Interviewer: The starting design is an antibody Fv against a HepT family RNase toxin from a type VII toxin-antitoxin system of Gammaproteobacteria.

Target: MILAEKLESLRKCVRRLEEKRAASIAELRADQDRQDILTLNLTRAVQLCVDMATHMLTTTEEPAPATMGEAFDGLAHLGLIDSTLQTQLKAAVGFRNVAIHNYQ

Starting design: VH: QVQLVQSGAEVKKPGASVKVSCKASGYTLTSFVIHWVRQAPGQRLEWMGWIQHELGSTRYSQKFQDRVTITRDTSTTTAYMELSSLRSEDTAVYYCALYIRSSNGGLTNIWGQGTMVTVSS VL: DIVMTQSPDSLAVSLGERATINCKSSQSLLYSSNGKNYLAWYQQKPGQPPNLLIYWGSKRASGVPDRFSGSGSGTDFTLTISSLQAEDVAVYYCHQSYSDDRTFGGGTKVEIK

The predicted pose of the binder on its target:
Amino acid sequence: MILAEKLESLRKCVRRLEEKRAASIAELRADQDRQDILTLNLTRAVQLCVDMATHMLTTTEEPAPATMGEAFDGLAHLGLIDSTLQTQLKAAVGFRNVAIHNYQ
Amino acid sequence: QVQLVQSGAEVKKPGASVKVSCKASGYTLTSFVIHWVRQAPGQRLEWMGWIQHELGSTRYSQKFQDRVTITRDTSTTTAYMELSSLRSEDTAVYYCALYIRSSNGGLTNIWGQGTMVTVSS
Amino acid sequence: DIVMTQSPDSLAVSLGERATINCKSSQSLLYSSNGKNYLAWYQQKPGQPPNLLIYWGSKRASGVPDRFSGSGSGTDFTLTISSLQAEDVAVYYCHQSYSDDRTFGGGTKVEIK
Repeated sequence: MILAEKLESLRKCVRRLEEKRAASIAELRADQDRQDILTLNLTRAVQLCVDMATHMLTTTEEPAPATMGEAFDGLAHLGLIDSTLQTQLKAAVGFRNVAIHNYQ
Repeated sequence: QVQLVQSGAEVKKPGASVKVSCKASGYTLTSFVIHWVRQAPGQRLEWMGWIQHELGSTRYSQKFQDRVTITRDTSTTTAYMELSSLRSEDTAVYYCALYIRSSNGGLTNIWGQGTMVTVSS
Repeated sequence: DIVMTQSPDSLAVSLGERATINCKSSQSLLYSSNGKNYLAWYQQKPGQPPNLLIYWGSKRASGVPDRFSGSGSGTDFTLTISSLQAEDVAVYYCHQSYSDDRTFGGGTKVEIK
């Protein structure tokens, strides 16, 4: 139930990102409302991935994650995601952290 | 209080299959990992595999991957381990186990009571 | 496949004295992404399921007495019982969860001398 709810929320974020995706960097730079919608939904999507990963780790021997990226290290160690996806998700956390810092 | 209660002892002939159940009781979380471990008399422990209960994702020991199937029923909070093509060397106690993280962050584990499976002709 | 080798196979120790059990893995158990050694120690008393003593090489599990300690890193690990008590008579196993194909050591039987 908890994972299913988070997964549905994640799907909504992904659909919104697809709807608002710019055709070019120039189009993106010209549209502040699009930038805001993309930033919000990307930030939410990354947070949902971290929340689902943390939930999956609670009854394993994996360390409690001290950072958002560490949740994906635990999933990769368990073999639930491969090292390519692990790297990509950790990069997405880095982007989300920069995006949040710049908006505040 | 969390407990793992396993199905009773079984006697099987070579070539048959056995399916052992492991019911989690007193457990409110839906997302947890159940491990299966066996121990032949006088032998070391052997890890067989695990299942993530909510997702149904599994991992299997290379030794057992061709003969073991781990499943679950989320409605009864029960995991199952099925071992096929049984041989006399499969005579062992079969355990299920999970890790519990306490509210103070400490880790421990909970083991089922074990299920003796005897394979004899 | 990571081979876990324990020594000694059996050990007799007088009450109140130190027991030392060694475990060697065929490859490093240190996961670079989080800096943890995926090495655990289990105690199994006769007729009982195993019980977790130590995880991540050196962290005591909940409820485990202070006399149990784990040390080492990489490929060489040690379980120490600082003052052996009667209830510590058991078989002790090291266990790696570094790889998907998790493995146990052969066990060390600890007895009172």

Numbering is sequential along each chain, with no antibody scheme. How does the design sit?

Designer: Nothing here has been assayed, so all structures and binding effects are computed predictions. Heavy-chain CDR-H2 lies against target L3, M56 and L78 to L80. CDR-H1 and CDR-H3 meet the target loop beginning at T59. The light chain covers target E61 to P63 and the helix carrying H77, with light-chain R102 forming a salt bridge to E61.

Interviewer: Light-chain W56, in CDR-L2, hydrogen-bonds to the target's E61 backbone and rests on P63. Explain what W56R does to binding.

Designer: It leaves predicted binding about unchanged, so we keep the starting design. Arginine loses the hydrogen bond but still lies against P63, where its long side chain may substitute for the ring.

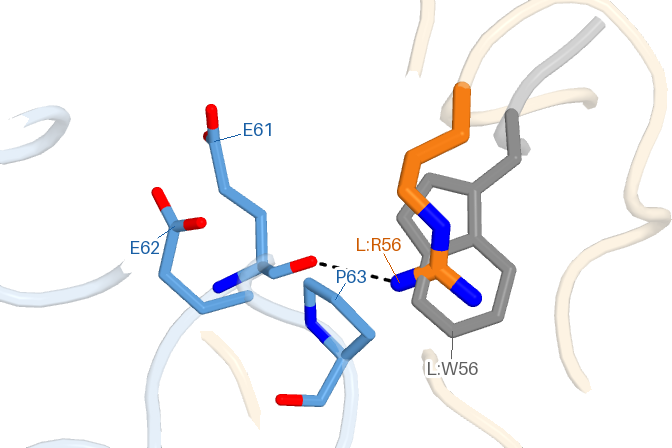
Light-chain W56R beside target E61, E62 and P63, with the old side chain gray, the new one orange and target residues blue. Dashes in these pictures mark polar contacts in a single prediction; the text counts only contacts that most of the models share.

Interviewer: Heavy-chain E54, in CDR-H2, hydrogen-bonds to the backbone of target M1 and L3 and leans on L3. Does E54F weaken binding?

Designer: No, it is predicted to strengthen it, and this becomes the running best. Phenylalanine gives up those bonds and settles against target L3 and A4, while heavy-chain S31 leaves target H55. This hydrophobic helix surface probably suits a ring better than a charge.

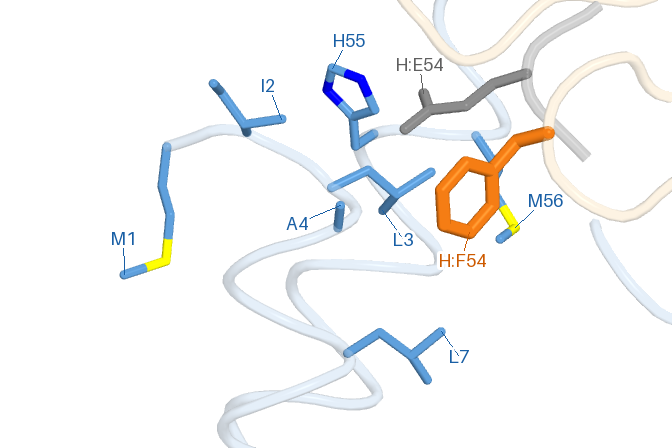
Heavy-chain E54F with target M1, L3, A4 and L7.

Interviewer: In CDR-H3, heavy-chain Y99 contacts target T60 and E61, and R101 hydrogen-bonds to the T60 and E62 backbone. Determine whether binding rises after Y99E with R101G.

Designer: No, predicted binding falls sharply, and the pair is dropped. The candidate has no reliable placement, so its contacts are uncertain. Adding a negative charge and removing a positive one beside an acidic loop could explain it, but the substitutions aren't separated here.

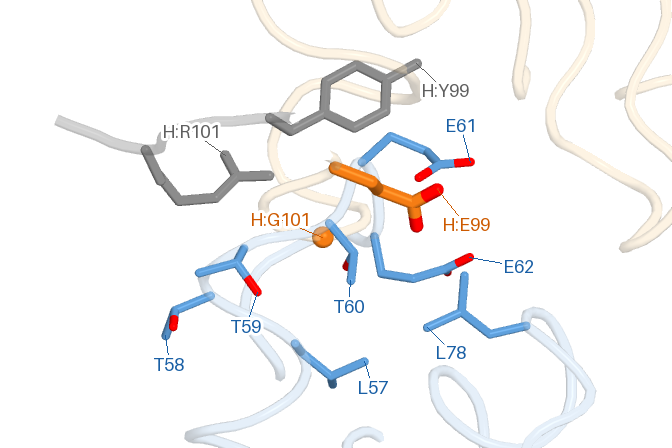
Heavy-chain Y99E and R101G, laid onto the earlier design's pose, near target T60, E61 and E62.

Interviewer: Heavy-chain V33, in CDR-H1, only grazes target T59 and T60. Would V33F help or hurt the interaction?

Designer: Help, the predictions say, and it joins the running best. Phenylalanine reaches target T60 and L78, and light-chain N34 gains contact with target P63. The ring likely fills space that valine leaves empty.

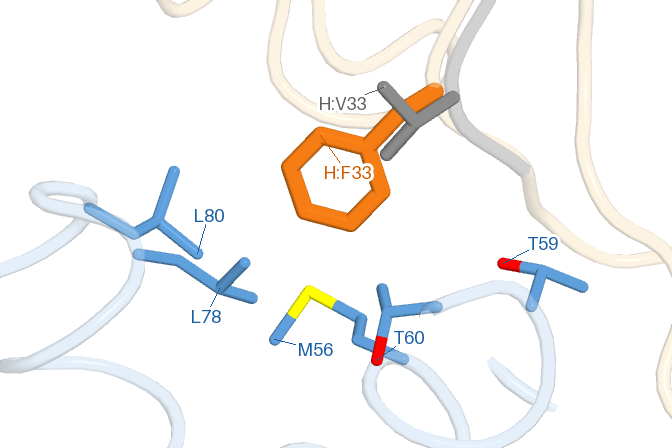
Heavy-chain V33F among target T59, T60, L78 and L80.

Interviewer: Heavy-chain S31 touches target L3, and its backbone hydrogen-bonds to T59. Light-chain Y31, in CDR-L1, lies on target H77. Explain what heavy-chain S31A with light-chain Y31L does.

Designer: Predicted binding hardly moves, so neither is kept. Alanine contacts target M56 instead, and leucine still covers H77. Neither hydroxyl seems essential, though opposing effects could cancel.

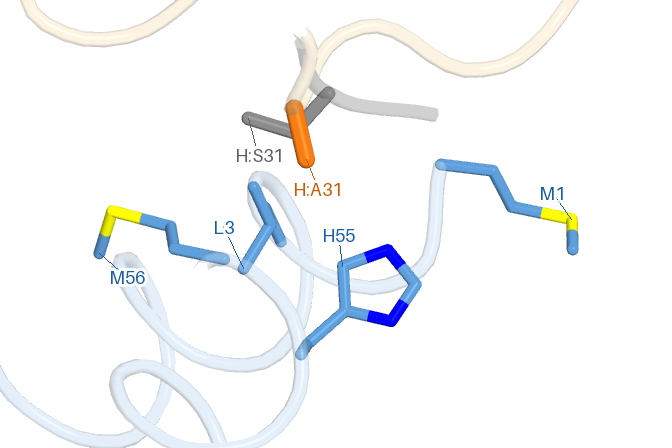
Heavy-chain S31A near target L3, H55 and M56.

Interviewer: Back to heavy-chain R101, with its bonds to the target's T60 and E62 backbone. Does R101Y alone weaken binding?

Designer: Yes, predicted binding is far weaker, so arginine stays. Tyrosine rests on target T58 and retains the E62 bond, but loses the one to T60. I infer that this acidic loop favors a flexible, positive side chain with several hydrogen-bond donors, which also fits the candidate containing R101G.

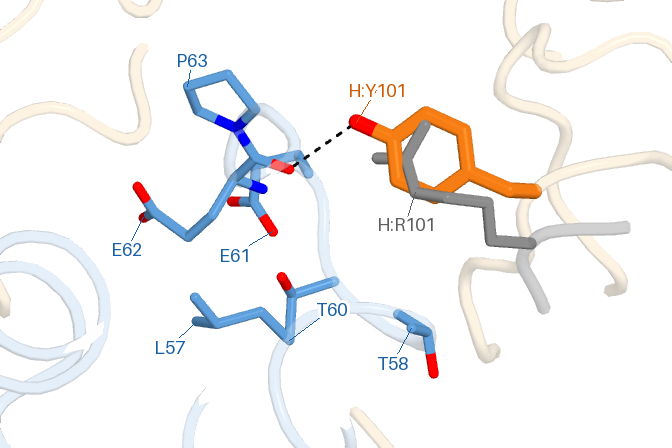
Heavy-chain R101Y with target T58, T60, E61 and E62.

Interviewer: Heavy-chain S31 still meets target L3 and T59, while heavy-chain I100, in CDR-H3, has no lasting target contact. Determine whether binding rises after S31E with I100Y.

Designer: No, it stays flat in the model, and neither is adopted. Glutamate keeps those contacts, touches target M1 and H55, and hydrogen-bonds to H55 and the I2 backbone. Tyrosine stays clear of the target. Heavy-chain W50 gains target L78, while heavy-chain Q52 loses L80. Perhaps the cost of stripping water from glutamate offsets its new bonds.

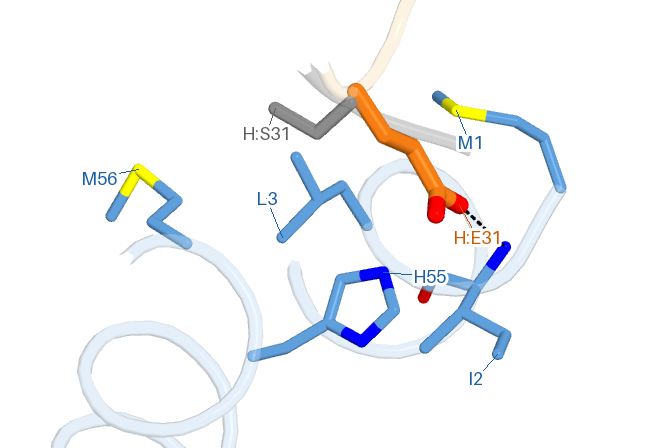
Heavy-chain S31E near target M1, I2, L3 and H55.

Interviewer: Heavy-chain T30, in CDR-H1, just brushes target M1. Would T30S help or hurt?

Designer: Neither, really, by prediction, so threonine stays. Serine skims target M1 and L3. With contact this light, the missing methyl group probably matters little.

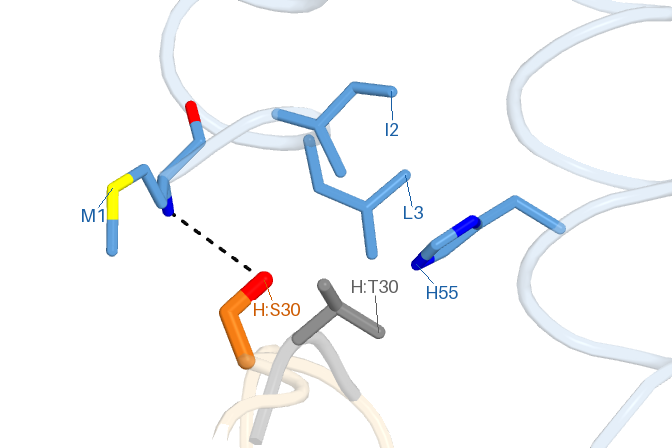
Heavy-chain T30S beside target M1 and L3.

Interviewer: In CDR-L3, the backbone of light-chain Y98 hydrogen-bonds to target H77, and D100 skirts target H77, L78 and G79. Explain what Y98N with D100L does.

Designer: The pair enhances predicted binding, and both enter the running best. Asparagine keeps the backbone bond and adds a side-chain bond to H77. Leucine makes only glancing contact with target A76 through G79. The new bond may help, as may removing a charge beside that helix end, but neither can take the credit alone.

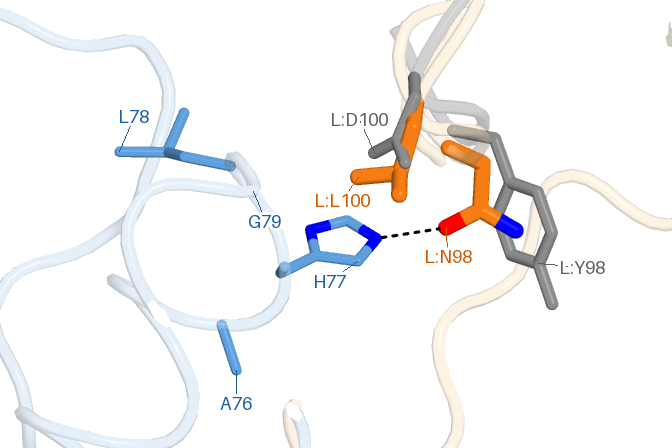
Light-chain Y98N and D100L with target A76, H77, L78 and G79.

Interviewer: Heavy-chain Y27, in CDR-H1, makes no consistent contact with the target. Does Y27R weaken binding?

Designer: No, modelled binding looks unaffected, and we keep tyrosine. Arginine doesn't engage the target either, probably why little changes. Elsewhere on the heavy chain, F32 gains target T59, S31 loses L3, and Q52 trades L80 for M56.

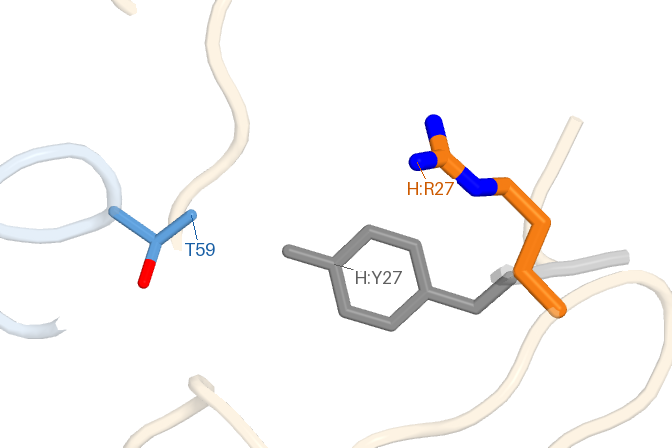
Heavy-chain Y27R with target T59.

Interviewer: Light-chain Y31 lies on target H77, and light-chain W56 holds the target's E61 backbone and P63. Determine whether binding rises after Y31H with W56A.

Designer: No, it is predicted to fall, and both are dropped. Histidine still covers H77, but alanine loses hold of the target. Amid other rearrangements, light-chain N34 also leaves P63. Since W56R preserves P63 contact and is tolerated, I suspect the uncovered proline, although W56A isn't isolated.

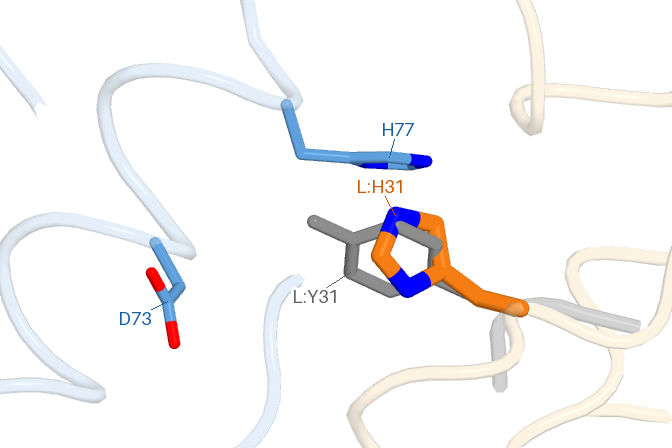
Light-chain Y31H near target D73 and H77.

Interviewer: Heavy-chain Y99 rests against target T60 and E61. Would Y99V help or hurt?

Designer: Neither, in the predictions, so the running best stands. Valine contacts target T59 and T60, and heavy-chain T30 loses target M1. A smaller nonpolar group apparently suffices, so losing this ring probably doesn't explain the steep drop with Y99E and R101G.

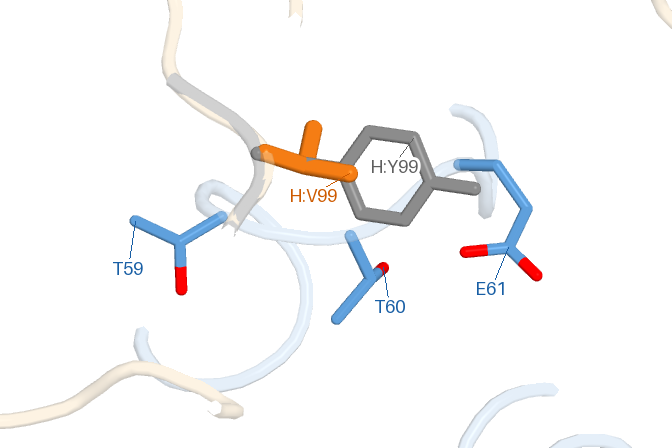
Heavy-chain Y99V beside target T59, T60 and E61.

Interviewer: Return to light-chain Y31 and its contact with target H77. Explain what Y31N does.

Designer: It leaves computed binding much the same and isn't kept. Asparagine scarcely reaches H77, suggesting that this packing contributes little. That fits the earlier Y31L candidate and adds to the suspicion of W56A.

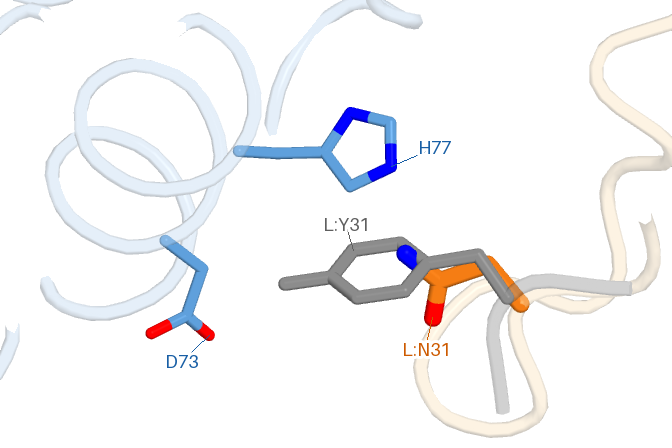
Light-chain Y31N with target D73 and H77.

Interviewer: Light-chain L100 sits loosely beside target A76 through G79. Does L100Y weaken binding?

Designer: No, predicted binding looks unaffected, and leucine stays. Tyrosine hydrogen-bonds to the target's A76 backbone and lies against L78 and G79. The contacts don't explain why this closer fit brings no gain.

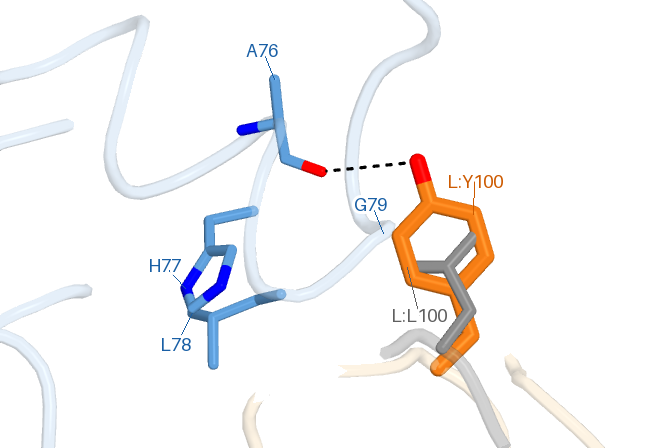
Light-chain L100Y near target A76, L78 and G79.

Interviewer: Heavy-chain L55, in CDR-H2, nestles against target M56 and L80. Light-chain N98 bonds to target H77 through backbone and side chain. Determine whether binding rises after heavy-chain L55Q with light-chain N98F.

Designer: No, it falls in the model, so neither carries forward. Glutamine makes only faint contact with M56 and L80, and phenylalanine keeps just the backbone bond to H77. Heavy-chain W50 loses target G79, while heavy-chain Q52 gains M56 and light-chain L100 gains L78. Poorer hydrophobic packing, the lost bond, or both could be responsible.

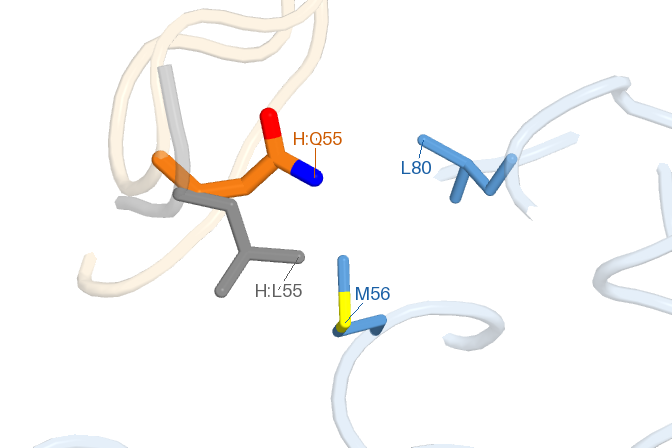
Heavy-chain L55Q beside target M56 and L80.

Interviewer: Heavy-chain S31 now contacts just target L3. Would S31N help or hurt?

Designer: Neither, as predicted binding holds level, and serine stays. Asparagine touches target L3, H55 and M56 and hydrogen-bonds to the H55 backbone, while its own backbone bonds to T59. Heavy-chain T30 loses target M1. Given the alanine and glutamate candidates too, this position seems permissive, with little to gain from extra bonds.

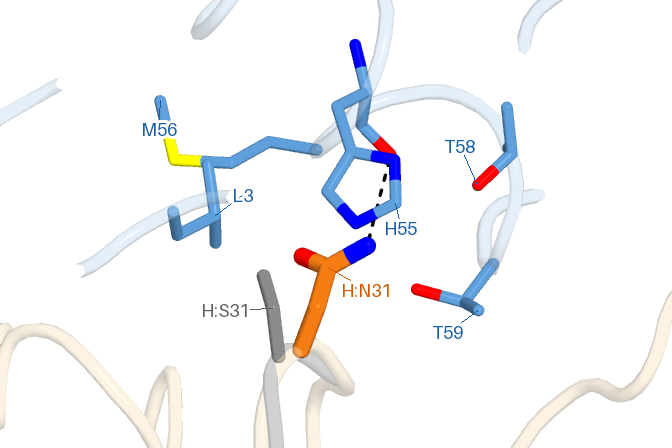
Heavy-chain S31N among target L3, H55, M56 and T59.

Interviewer: Which design is best overall?

Designer: The one carrying heavy-chain V33F and E54F with light-chain Y98N and D100L. It is predicted to bind far better than the start, with a confidently modelled interface.

Final design: VH: QVQLVQSGAEVKKPGASVKVSCKASGYTLTSFFIHWVRQAPGQRLEWMGWIQHFLGSTRYSQKFQDRVTITRDTSTTTAYMELSSLRSEDTAVYYCALYIRSSNGGLTNIWGQGTMVTVSS VL: DIVMTQSPDSLAVSLGERATINCKSSQSLLYSSNGKNYLAWYQQKPGQPPNLLIYWGSKRASGVPDRFSGSGSGTDFTLTISSLQAEDVAVYYCHQSNSLDRTFGGGTKVEIK

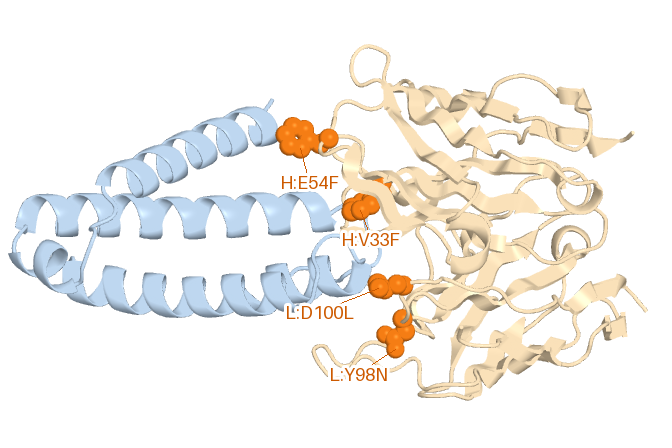
The whole final complex, with the target pale blue, the binder pale orange and side chains that differ from the start as orange spheres.

Interviewer: What does this target want from a binder?

Designer: The predictions favor aromatic side chains on its hydrophobic patches: heavy-chain F54 against target M1, L3, A4 and L7, and heavy-chain F33 against target T60, L78 and L80. At the acidic loop they favor heavy-chain R101, bonded to the target backbone. Light-chain Y38, S97 and R102 also hold target E61 and E62, though they are never varied.

Evidence from paired substitutions more tentatively favors a hydrophobic residue at heavy-chain 55, a small hydrogen-bonding one at light-chain 98, an uncharged one at light-chain 100, and enough length at light-chain 56 to cover target P63. Heavy-chain 27, 30 and 31 and light-chain 31 look tolerant, and added contacts alone don't promise better predicted binding. Avoid replacing heavy-chain R101, and be wary of charged or polar groups against the hydrophobic patches.